The target was uL22, a protein of the large subunit of the bacterial ribosome. The site was a mostly helical patch where methionine, valine, isoleucine and phenylalanine side chains lay beside polar and charged ones, and the binder was a nanobody.

The target sequence: MIAKAEVRYIRGSARKIRQVIDMIRGMNAVEAMNVLKFINKKPTYYVSKVLHSAVANAKSKGLDAQTLVISKITADEGPRWKRYRAATFGRAGEILKKTSHIKVELDLAHQTAPAPAEKPKKSILKRRVVRAKTSKK

The starting nanobody: QWQLVESGGGLVQAGGSLRLSCTASGFTSEPNVMGWYRQTAGNEREWVAFITRSGRPQYADSVKGRFTISRDNAKNTVYLQMNSLKPEDTAVYYCAAASYYEEDPSWGQGTPVTVSS

A model of the two together, with the target as the first chain:
């Protein structure tokens, strides 16, 4: 992953947020920003905000926004918040409002970096000067 | 700025079909997203369907299975095939387009659709 961003404790159910997320998962970041701009619904505000933050983080590293794809995007349920409203005379009614967390990870569109902790499949590392994979080591 | 020209609206009986089209012009590259909103009197505009430049369509729940969006990138044109129309589909339909280079979406003038019972 090249860049990421997270927003936590936003008002809204993770299920509704996932409906938006599913429309853009795996999409080029610029294309996704344009989809979110088009929809302009309450969940899209927060999804758009976190996506723009992840793109800004990538730009601070000198990356071009057009080269980025959404490699991972998730919504998780957070704690519920107590809200009070004047539901009856002089008495506040308690309601529980759901919160959610949104996380975005970006990567380069044309490049999948080798997994840093994972050895390449033998068929994919035909590069010269690769350490001999034979068991002599 | 994108110029968007809609056509195909009109009056149709319930159960009927209409095909809307919208052509985008006035730019050097094709829009990243094109699609449709609609608005009934006294209500907010609601999105209906969109399609990306890569051809990925999405629909509002209220129109899934009845409406089909398609796109001809060579002509910068988006189409909305509306089947099994209901009186509640009566609205002014607005074409919209978004691209990376524009902060705000561009809108057409709207084409009225009336579905009579």
């Amino acid at each position: 992953m090249i860049a990421k961003a997270e927003v936590r404790y936003i008002r809204g159910s993770a299920r509704k947020i996932r409906q938006v997320i599913d429309m853009i998962r795996g999409m080029n970041a610029v294309e996704a920003m344009n989809v979110l701009k088009f929809i302009n619904k309450k969940p899209t505000y927060y999804v758009s905000k976190v996506l723009h933050s992840a793109v800004a983080n990538a730009k601070s590293k000198g990356l071009d926004a057009q080269t980025l794809v959404i490699s991972k995007i998730t919504a998780d349920e957070g704690p519920r918040w107590k809200r009070y409203r004047a539901a009856t005379f002089g008495r506040a009614g308690e309601i529980l409002k759901k919160t959610s967390h949104i996380k975005v990870e970006l990567d380069l569109a044309h490049q999948t970096a080798p997994a840093p902790a994972e050895k390449p499949k033998k068929s994919i590392l035909k590069r010269r000067v690769v350490r001999a994979k034979t068991s002599k080591k | 700025q994108w110029q968007l020209v809609e056509s195909g609206g009109g009056l149709v009986q319930a159960g009927g079909s209409l095909r809307l089209s919208c052509t985008a012009s006035g730019f050097t590259s094709e829009p990243n997203v094109m699609g449709w909103y609609r608005q009934t009197a006294g209500n907010e505009r609601e999105w209906v369907a969109f399609i990306t430049r890569s051809g990925r369509p999405q629909y509002a729940d209220s129109v899934k299975g009845r409406f089909t969006i398609s796109r001809d990138n060579a002509k910068n044109t988006v189409y909305l095939q509306m089947n099994s129309l209901k009186p509640e589909d009566t609205a002014v339909y607005y074409c919209a387009a978004a691209s990376y280079y524009e902060e705000d979406p561009s809108w057409g003038q709207g084409t009225p659709v009336t579905v009579s019972s």

Every structure and every change in binding described here was computed, and none was measured in the laboratory. Each variant was built on the best design so far, the incumbent, and compared with it. Substitutions were always in the binder.

## Variant 1: positions 35 and 56

Gly35 to Ile in CDR1, with Arg56 to Trp in CDR2, was predicted to destabilize the complex. Gly35 had just grazed the target's Phe38, while Arg56 had hydrogen-bonded to the backbone of target Met23 and rested against Met27. The variant could not be placed reliably. Either crowding at 35 or loss of the arginine's bond might have been responsible, and the starting design stayed.

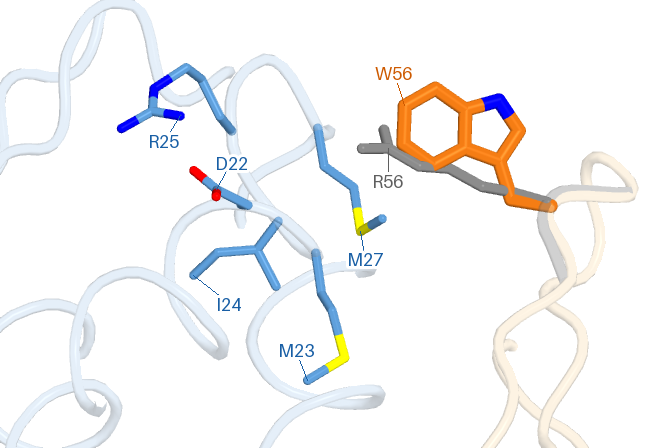
Arg56 to Trp, laid onto the earlier pose near target Met23, Arg25 and Met27, with the old side chain gray, the new one orange and target residues blue. The close-ups each come from a single predicted structure, whose polar contacts are dashed; the description keeps to bonds found in a majority of the models.

## Variant 2: position 100

Predicted affinity increased with Tyr100 to Ile in CDR3. The tyrosine had leaned on target Val30. Isoleucine lay against the target's Met33 and Asn34 instead, keeping the backbone hydrogen bond to Asn34, and binder Ala98 gained contact with target Lys37. The smaller side chain may have let the loop settle differently along the helix. This variant became the incumbent.

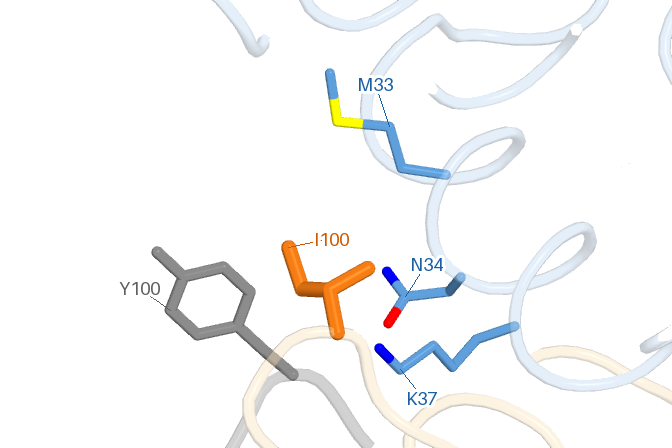
Tyr100 to Ile beside target Met33, Asn34 and Lys37, with the old binder laid onto the new pose.

## Variant 3: positions 33 and 96

Val33 to Met in CDR1 and Ala96 to Met in CDR3 together decreased predicted affinity sharply. Both original residues had touched the target's Phe38, and the valine also met its Asn34 and Val35. No trustworthy pose emerged. Two long side chains probably overfilled a snug region, though neither was tested alone.

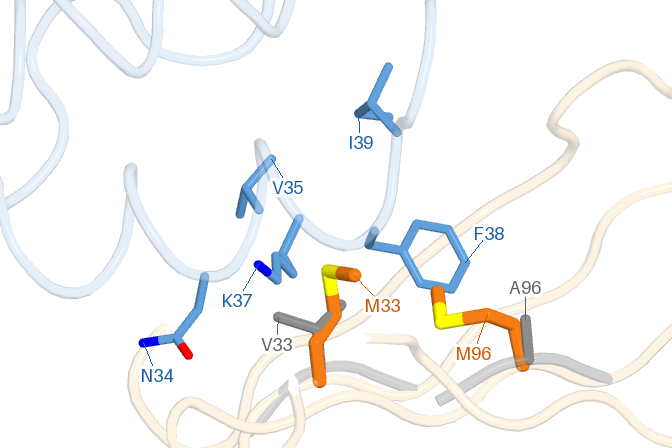
Val33 to Met and Ala96 to Met, laid onto the earlier pose near target Asn34, Val35 and Phe38.

## Variant 4: position 54

A single substitution in CDR2, Ser54 to Asn, was predicted to destabilize the complex severely. The serine had hydrogen-bonded to target Glu31, and the variant had no dependable placement. Asparagine can also donate hydrogen bonds, so the result suggested that serine's small size and short reach mattered.

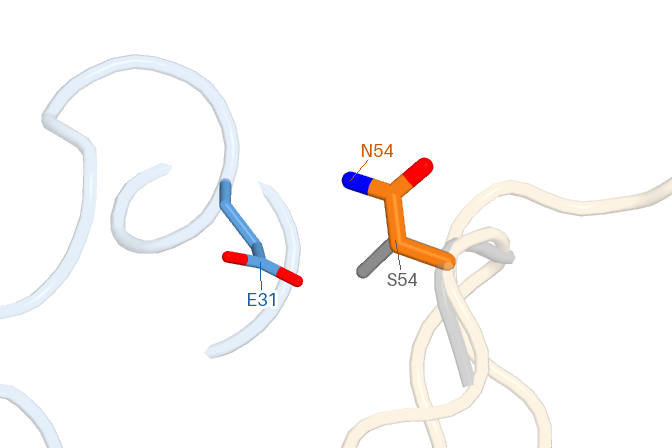
Ser54 to Asn, laid onto the earlier pose beside target Glu31.

## Variant 5: position 35

With Gly35 to Val, predicted affinity decreased steeply. The glycine had sat at the very edge of contact with target Phe38, and the valine variant could not be positioned with confidence. Glycine has no side chain, so a branched replacement may have taken space that the target's ring needed.

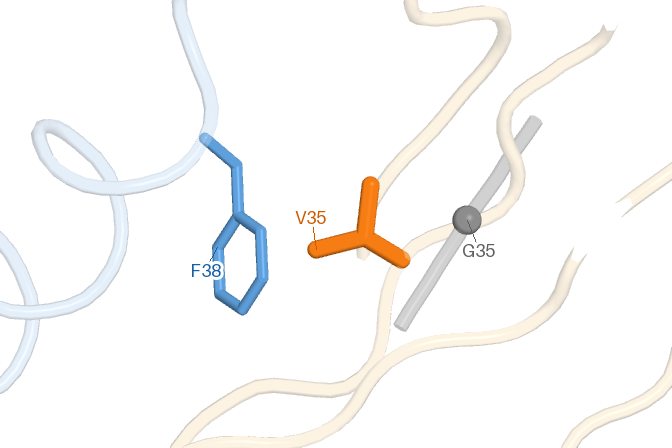
Gly35 to Val beside target Phe38.

## Variant 6: position 32

Asn32 to Thr, in CDR1, was predicted to destabilize the complex. Threonine kept the contact with target Asn34 and added one with Glu31. Elsewhere, binder Ser99 and Pro105 engaged target Lys37 as binder Ala98 let go of it. Hydrogen bonds disappeared between binder Tyr37 and the backbone of target Ile39, and between the backbone of binder Ile100 and target Asn34. Those losses may have outweighed the gains.

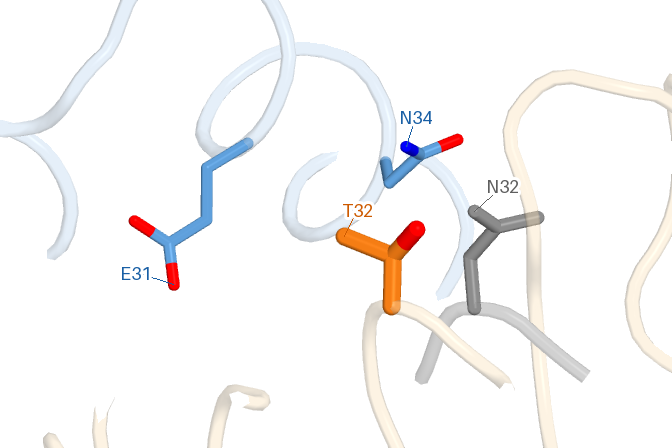
Asn32 to Thr beside target Glu31 and Asn34.

## Variant 7: position 31

Changing Pro31 to Tyr in CDR1 increased predicted affinity. Neither residue held a steady contact with the target in this comparison, so the contacts did not explain the gain. Proline restricts the backbone, and replacing it may have eased the shape of the loop. The new incumbent carried Tyr31 and Ile100.

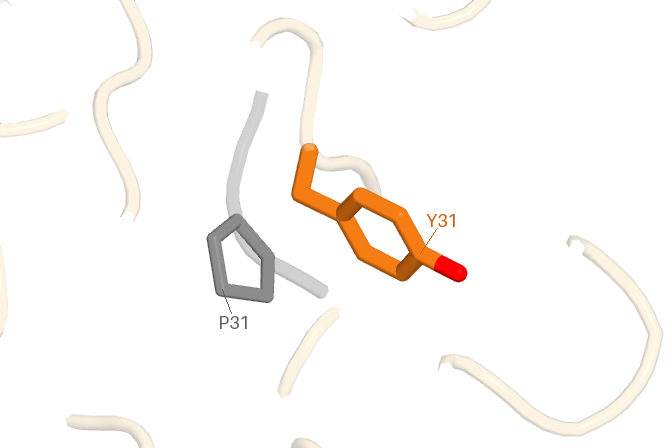
Pro31 to Tyr, with no target residue near enough to be drawn.

## Variant 8: position 35

Gly35 to Thr was predicted to destabilize the complex greatly. Where glycine had brushed target Phe38, threonine left the binder without a credible pose. It is shaped much like valine but carries a hydroxyl, so their similar outcomes pointed to bulk more than polarity.

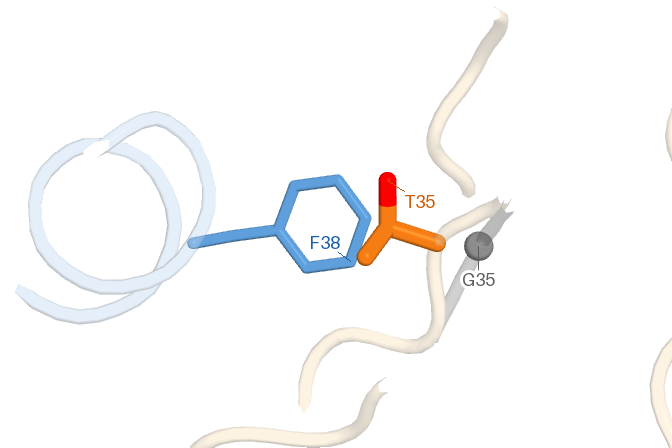
Gly35 to Thr, laid onto the earlier pose beside target Phe38.

## Variant 9: positions 52 and 56

Predicted affinity decreased when Thr52 to Leu was paired with Arg56 to Thr in CDR2. Thr52 had touched and hydrogen-bonded to target Glu31, whereas leucine, with no hydroxyl to offer, lay against target Met27. Arg56 had reached that same methionine, but the shorter threonine found no lasting partner. Either loss could have contributed.

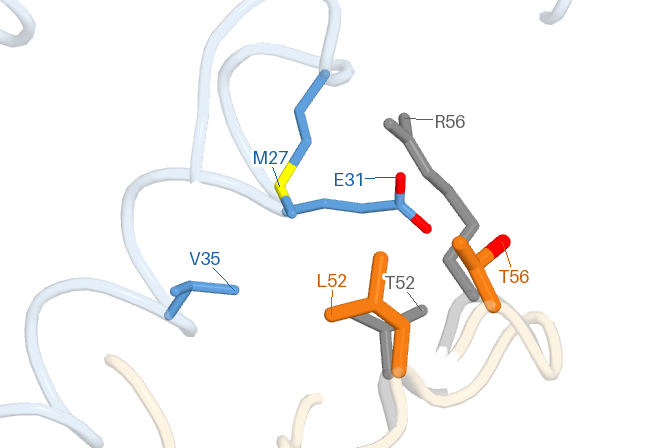
Thr52 to Leu and Arg56 to Thr near target Met27, Glu31 and Val35, with the old binder laid onto the new pose.

## Variant 10: positions 33 and 98

Val33 to Asn, combined with Ala98 to Met in CDR3, brought a large decrease in predicted affinity. The valine had nestled among the target's Asn34, Val35 and Phe38, and the alanine against its Lys37 and Phe38. The variant's pose was uncertain. A polar amide in a largely nonpolar spot and a long chain in place of a methyl were both plausible causes.

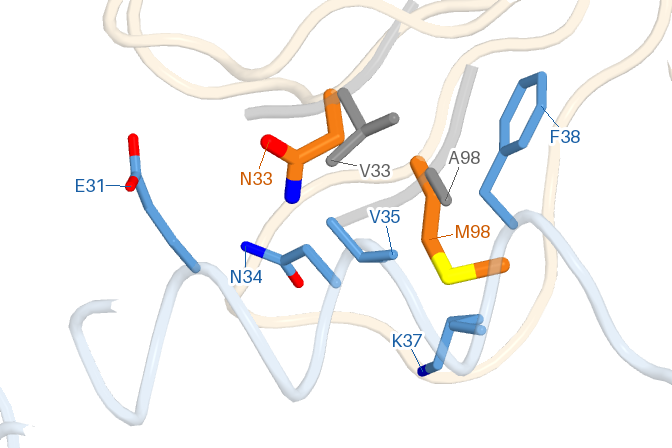
Val33 to Asn and Ala98 to Met, laid onto the earlier pose near target Asn34, Val35, Lys37 and Phe38.

## Variant 11: position 52

Thr52 to Arg was predicted to destabilize the complex strongly. Despite its complementary charge, arginine gave up threonine's hold on target Glu31 and only skimmed Met27. The binder shifted, bringing its Trp47 against target Ile39 but breaking the bond from its Ser54 to target Glu31. Binder Ala98 and Ile100 also lost contact with target Lys37 and Met33, respectively. Arginine was probably too long for this spot.

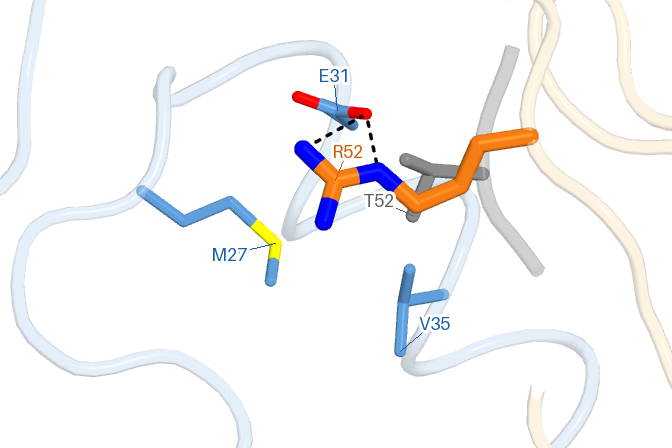
Thr52 to Arg near target Met27, Glu31 and Val35.

## Variant 12: position 52

Thr52 to Asn decreased predicted affinity by a wide margin. Asparagine still touched target Glu31 but no longer hydrogen-bonded to it. Leucine, arginine and asparagine had now all lacked that bond, which suggested that threonine's compact shape and hydroxyl suited this position. The contacts did not explain why asparagine fared worse than the variant containing leucine.

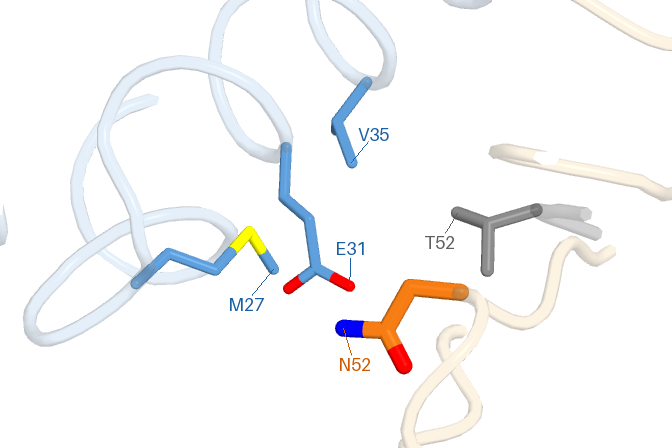
Thr52 to Asn near target Met27, Glu31 and Val35.

## Variant 13: position 58

For Gln58 to Val in CDR2, the prediction was a destabilized complex. Both side chains touched target Met23, and binder Arg56 gained a hydrogen bond to that residue's backbone. However, binder Phe50 and Ala98 lost contact with target Met23 and Lys37, respectively, and binder Thr52 lost its bond to target Glu31. The cost seemed to be spread across the interface.

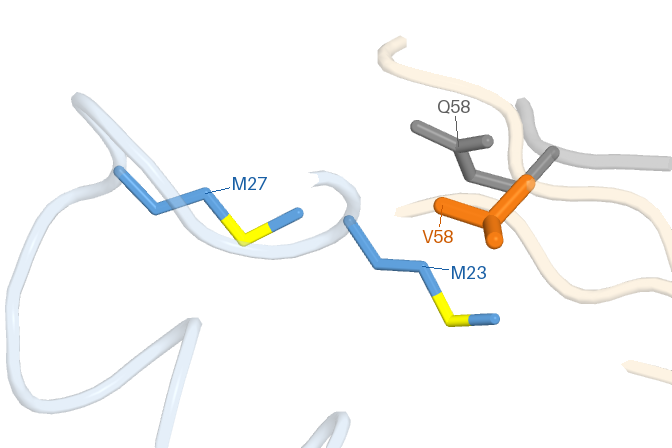
Gln58 to Val beside target Met23 and Met27.

## Variant 14: positions 100 and 102

Ile100 to Tyr and Glu102 to Tyr, both in CDR3, left predicted affinity about the same. Tyr100 lay against target Val30 and Met33, where isoleucine had met Met33 and Asn34. The backbone hydrogen bonds from binder positions 100 and 102 to target Asn34 and Lys37 survived, as main-chain bonds can when side chains change. The substitutions might have offset each other, and neither was kept.

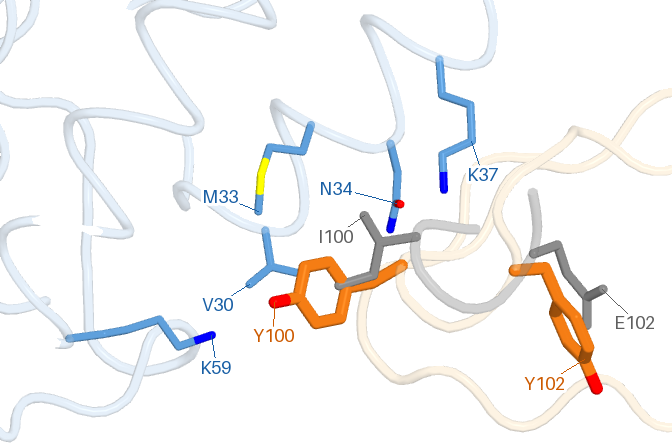
Ile100 to Tyr and Glu102 to Tyr near target Val30, Met33, Asn34 and Lys37.

## Variant 15: positions 53 and 100

Arg53 to Tyr in CDR2, together with Ile100 to Asn, was predicted to stabilize the complex. Arg53 had hardly reached target Glu31, whereas Tyr53 hydrogen-bonded to it through the binder's backbone. Asn100 kept the backbone bond to target Asn34 and traded packing against the target's Met33 and Asn34 for Val30. Binder Thr52 also picked up target Met27. CDR2 may have seated better, but neither substitution could be credited alone. Both joined Tyr31 in the new incumbent.

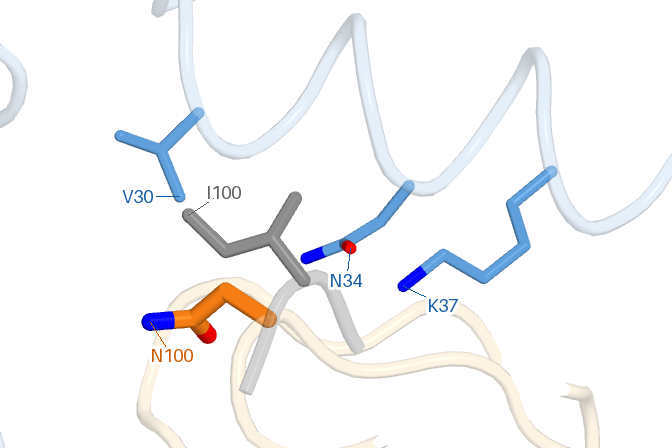
Ile100 to Asn near target Val30, Asn34 and Lys37, with the old binder laid onto the new pose.

## Variant 16: positions 31 and 58

Predicted affinity was essentially unchanged by Tyr31 to Asn with Gln58 to Gly. In this incumbent, binder Tyr31 did touch the target, at Asn28, Val30, Glu31 and Gln66, with a backbone bond to Asn34. Asparagine kept most of that, losing target Asn28 and meeting Gln66 through a hydrogen bond. Glycine gave up the glutamine's contact with target Met23, while binder Trp47 gained one with target Ile39. Gains and losses may have balanced, and the incumbent stayed.

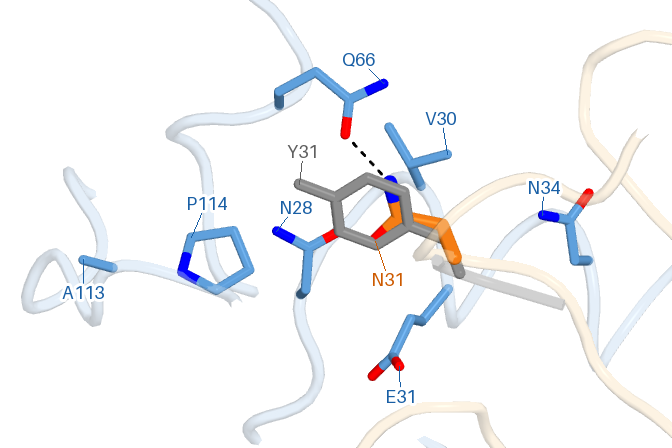
Tyr31 to Asn near target Asn28, Val30, Glu31, Asn34 and Gln66.

## Variant 17: position 97

Ala97 to Leu, in CDR3, decreased predicted affinity. Both residues made only glancing contact with target Phe38, but binder Tyr37 lost its bond to the backbone of target Ile39, and binder Ala98 came away from target Lys37. The added bulk may have disturbed the binder's own packing.

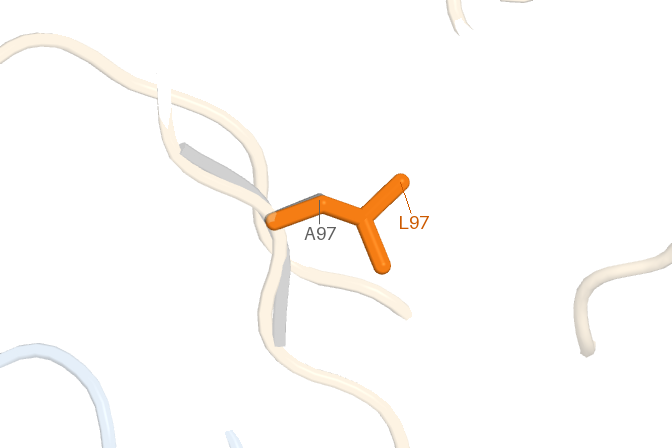
Ala97 to Leu, with no target residue close enough to appear.

## Variant 18: positions 31 and 100

Tyr31 to Leu and Asn100 to Leu made no appreciable difference to predicted affinity. Leu31 reproduced the tyrosine's contacts, Leu100 rested on target Val30 as asparagine had, and both kept their backbone bonds to target Asn34. Binder Thr52 stopped packing against target Glu31. The two substituted positions appeared tolerant, and the incumbent was retained.

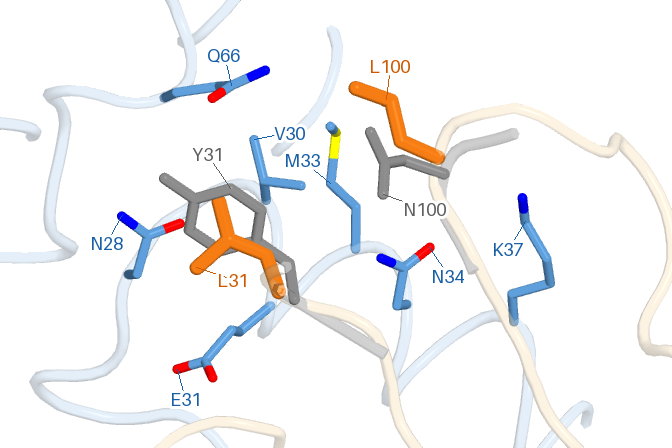
Tyr31 to Leu and Asn100 to Leu near target Asn28, Val30, Glu31, Asn34 and Gln66.

## The design and its interface

The best design overall was variant 15, which differed from the start by Pro31 to Tyr, Arg53 to Tyr and Tyr100 to Asn. Its predicted affinity was far higher than the starting design's, although confidence in the modelled interface was only moderate.

Its sequence: QWQLVESGGGLVQAGGSLRLSCTASGFTSEYNVMGWYRQTAGNEREWVAFITYSGRPQYADSVKGRFTISRDNAKNTVYLQMNSLKPEDTAVYYCAAASNYEEDPSWGQGTPVTVSS

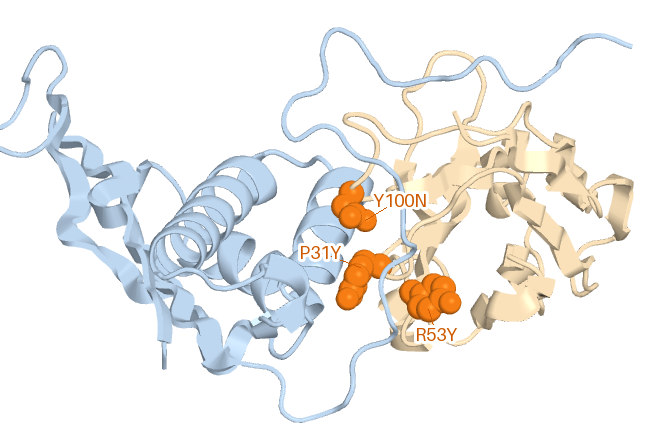
The whole final complex, with the target pale blue, the binder pale orange and the side chains that differ from the start as orange spheres.

So what did this target want from a binder? The predictions favored a close nonpolar fit around its Phe38, supplied by the binder's Val33 and its aromatic Tyr37 and Phe50, with Tyr37 also hydrogen-bonding to the target backbone. Nearby, they favored the small binder residues Gly35, Ala96, Ala97 and Ala98, although positions 33, 96 and 98 were changed only in pairs. Facing target Glu31, they preferred the short hydroxyl side chains of binder Thr52 and Ser54. The longer binder residues Arg56 and Gln58 covered target Met27 and Met23, though the glutamine could be lost in one paired variant without evident cost.

Binder positions 31, 100 and 102 held target Asn34 and Lys37 through backbone bonds and accepted varied side chains, with tyrosine favored over proline at 31. The changes to avoid in the binder, according to the predictions, were added bulk around target Phe38, above all at position 35, replacement of the hydroxyl residues at 52 and 54, and threonine at 32 or valine at 58.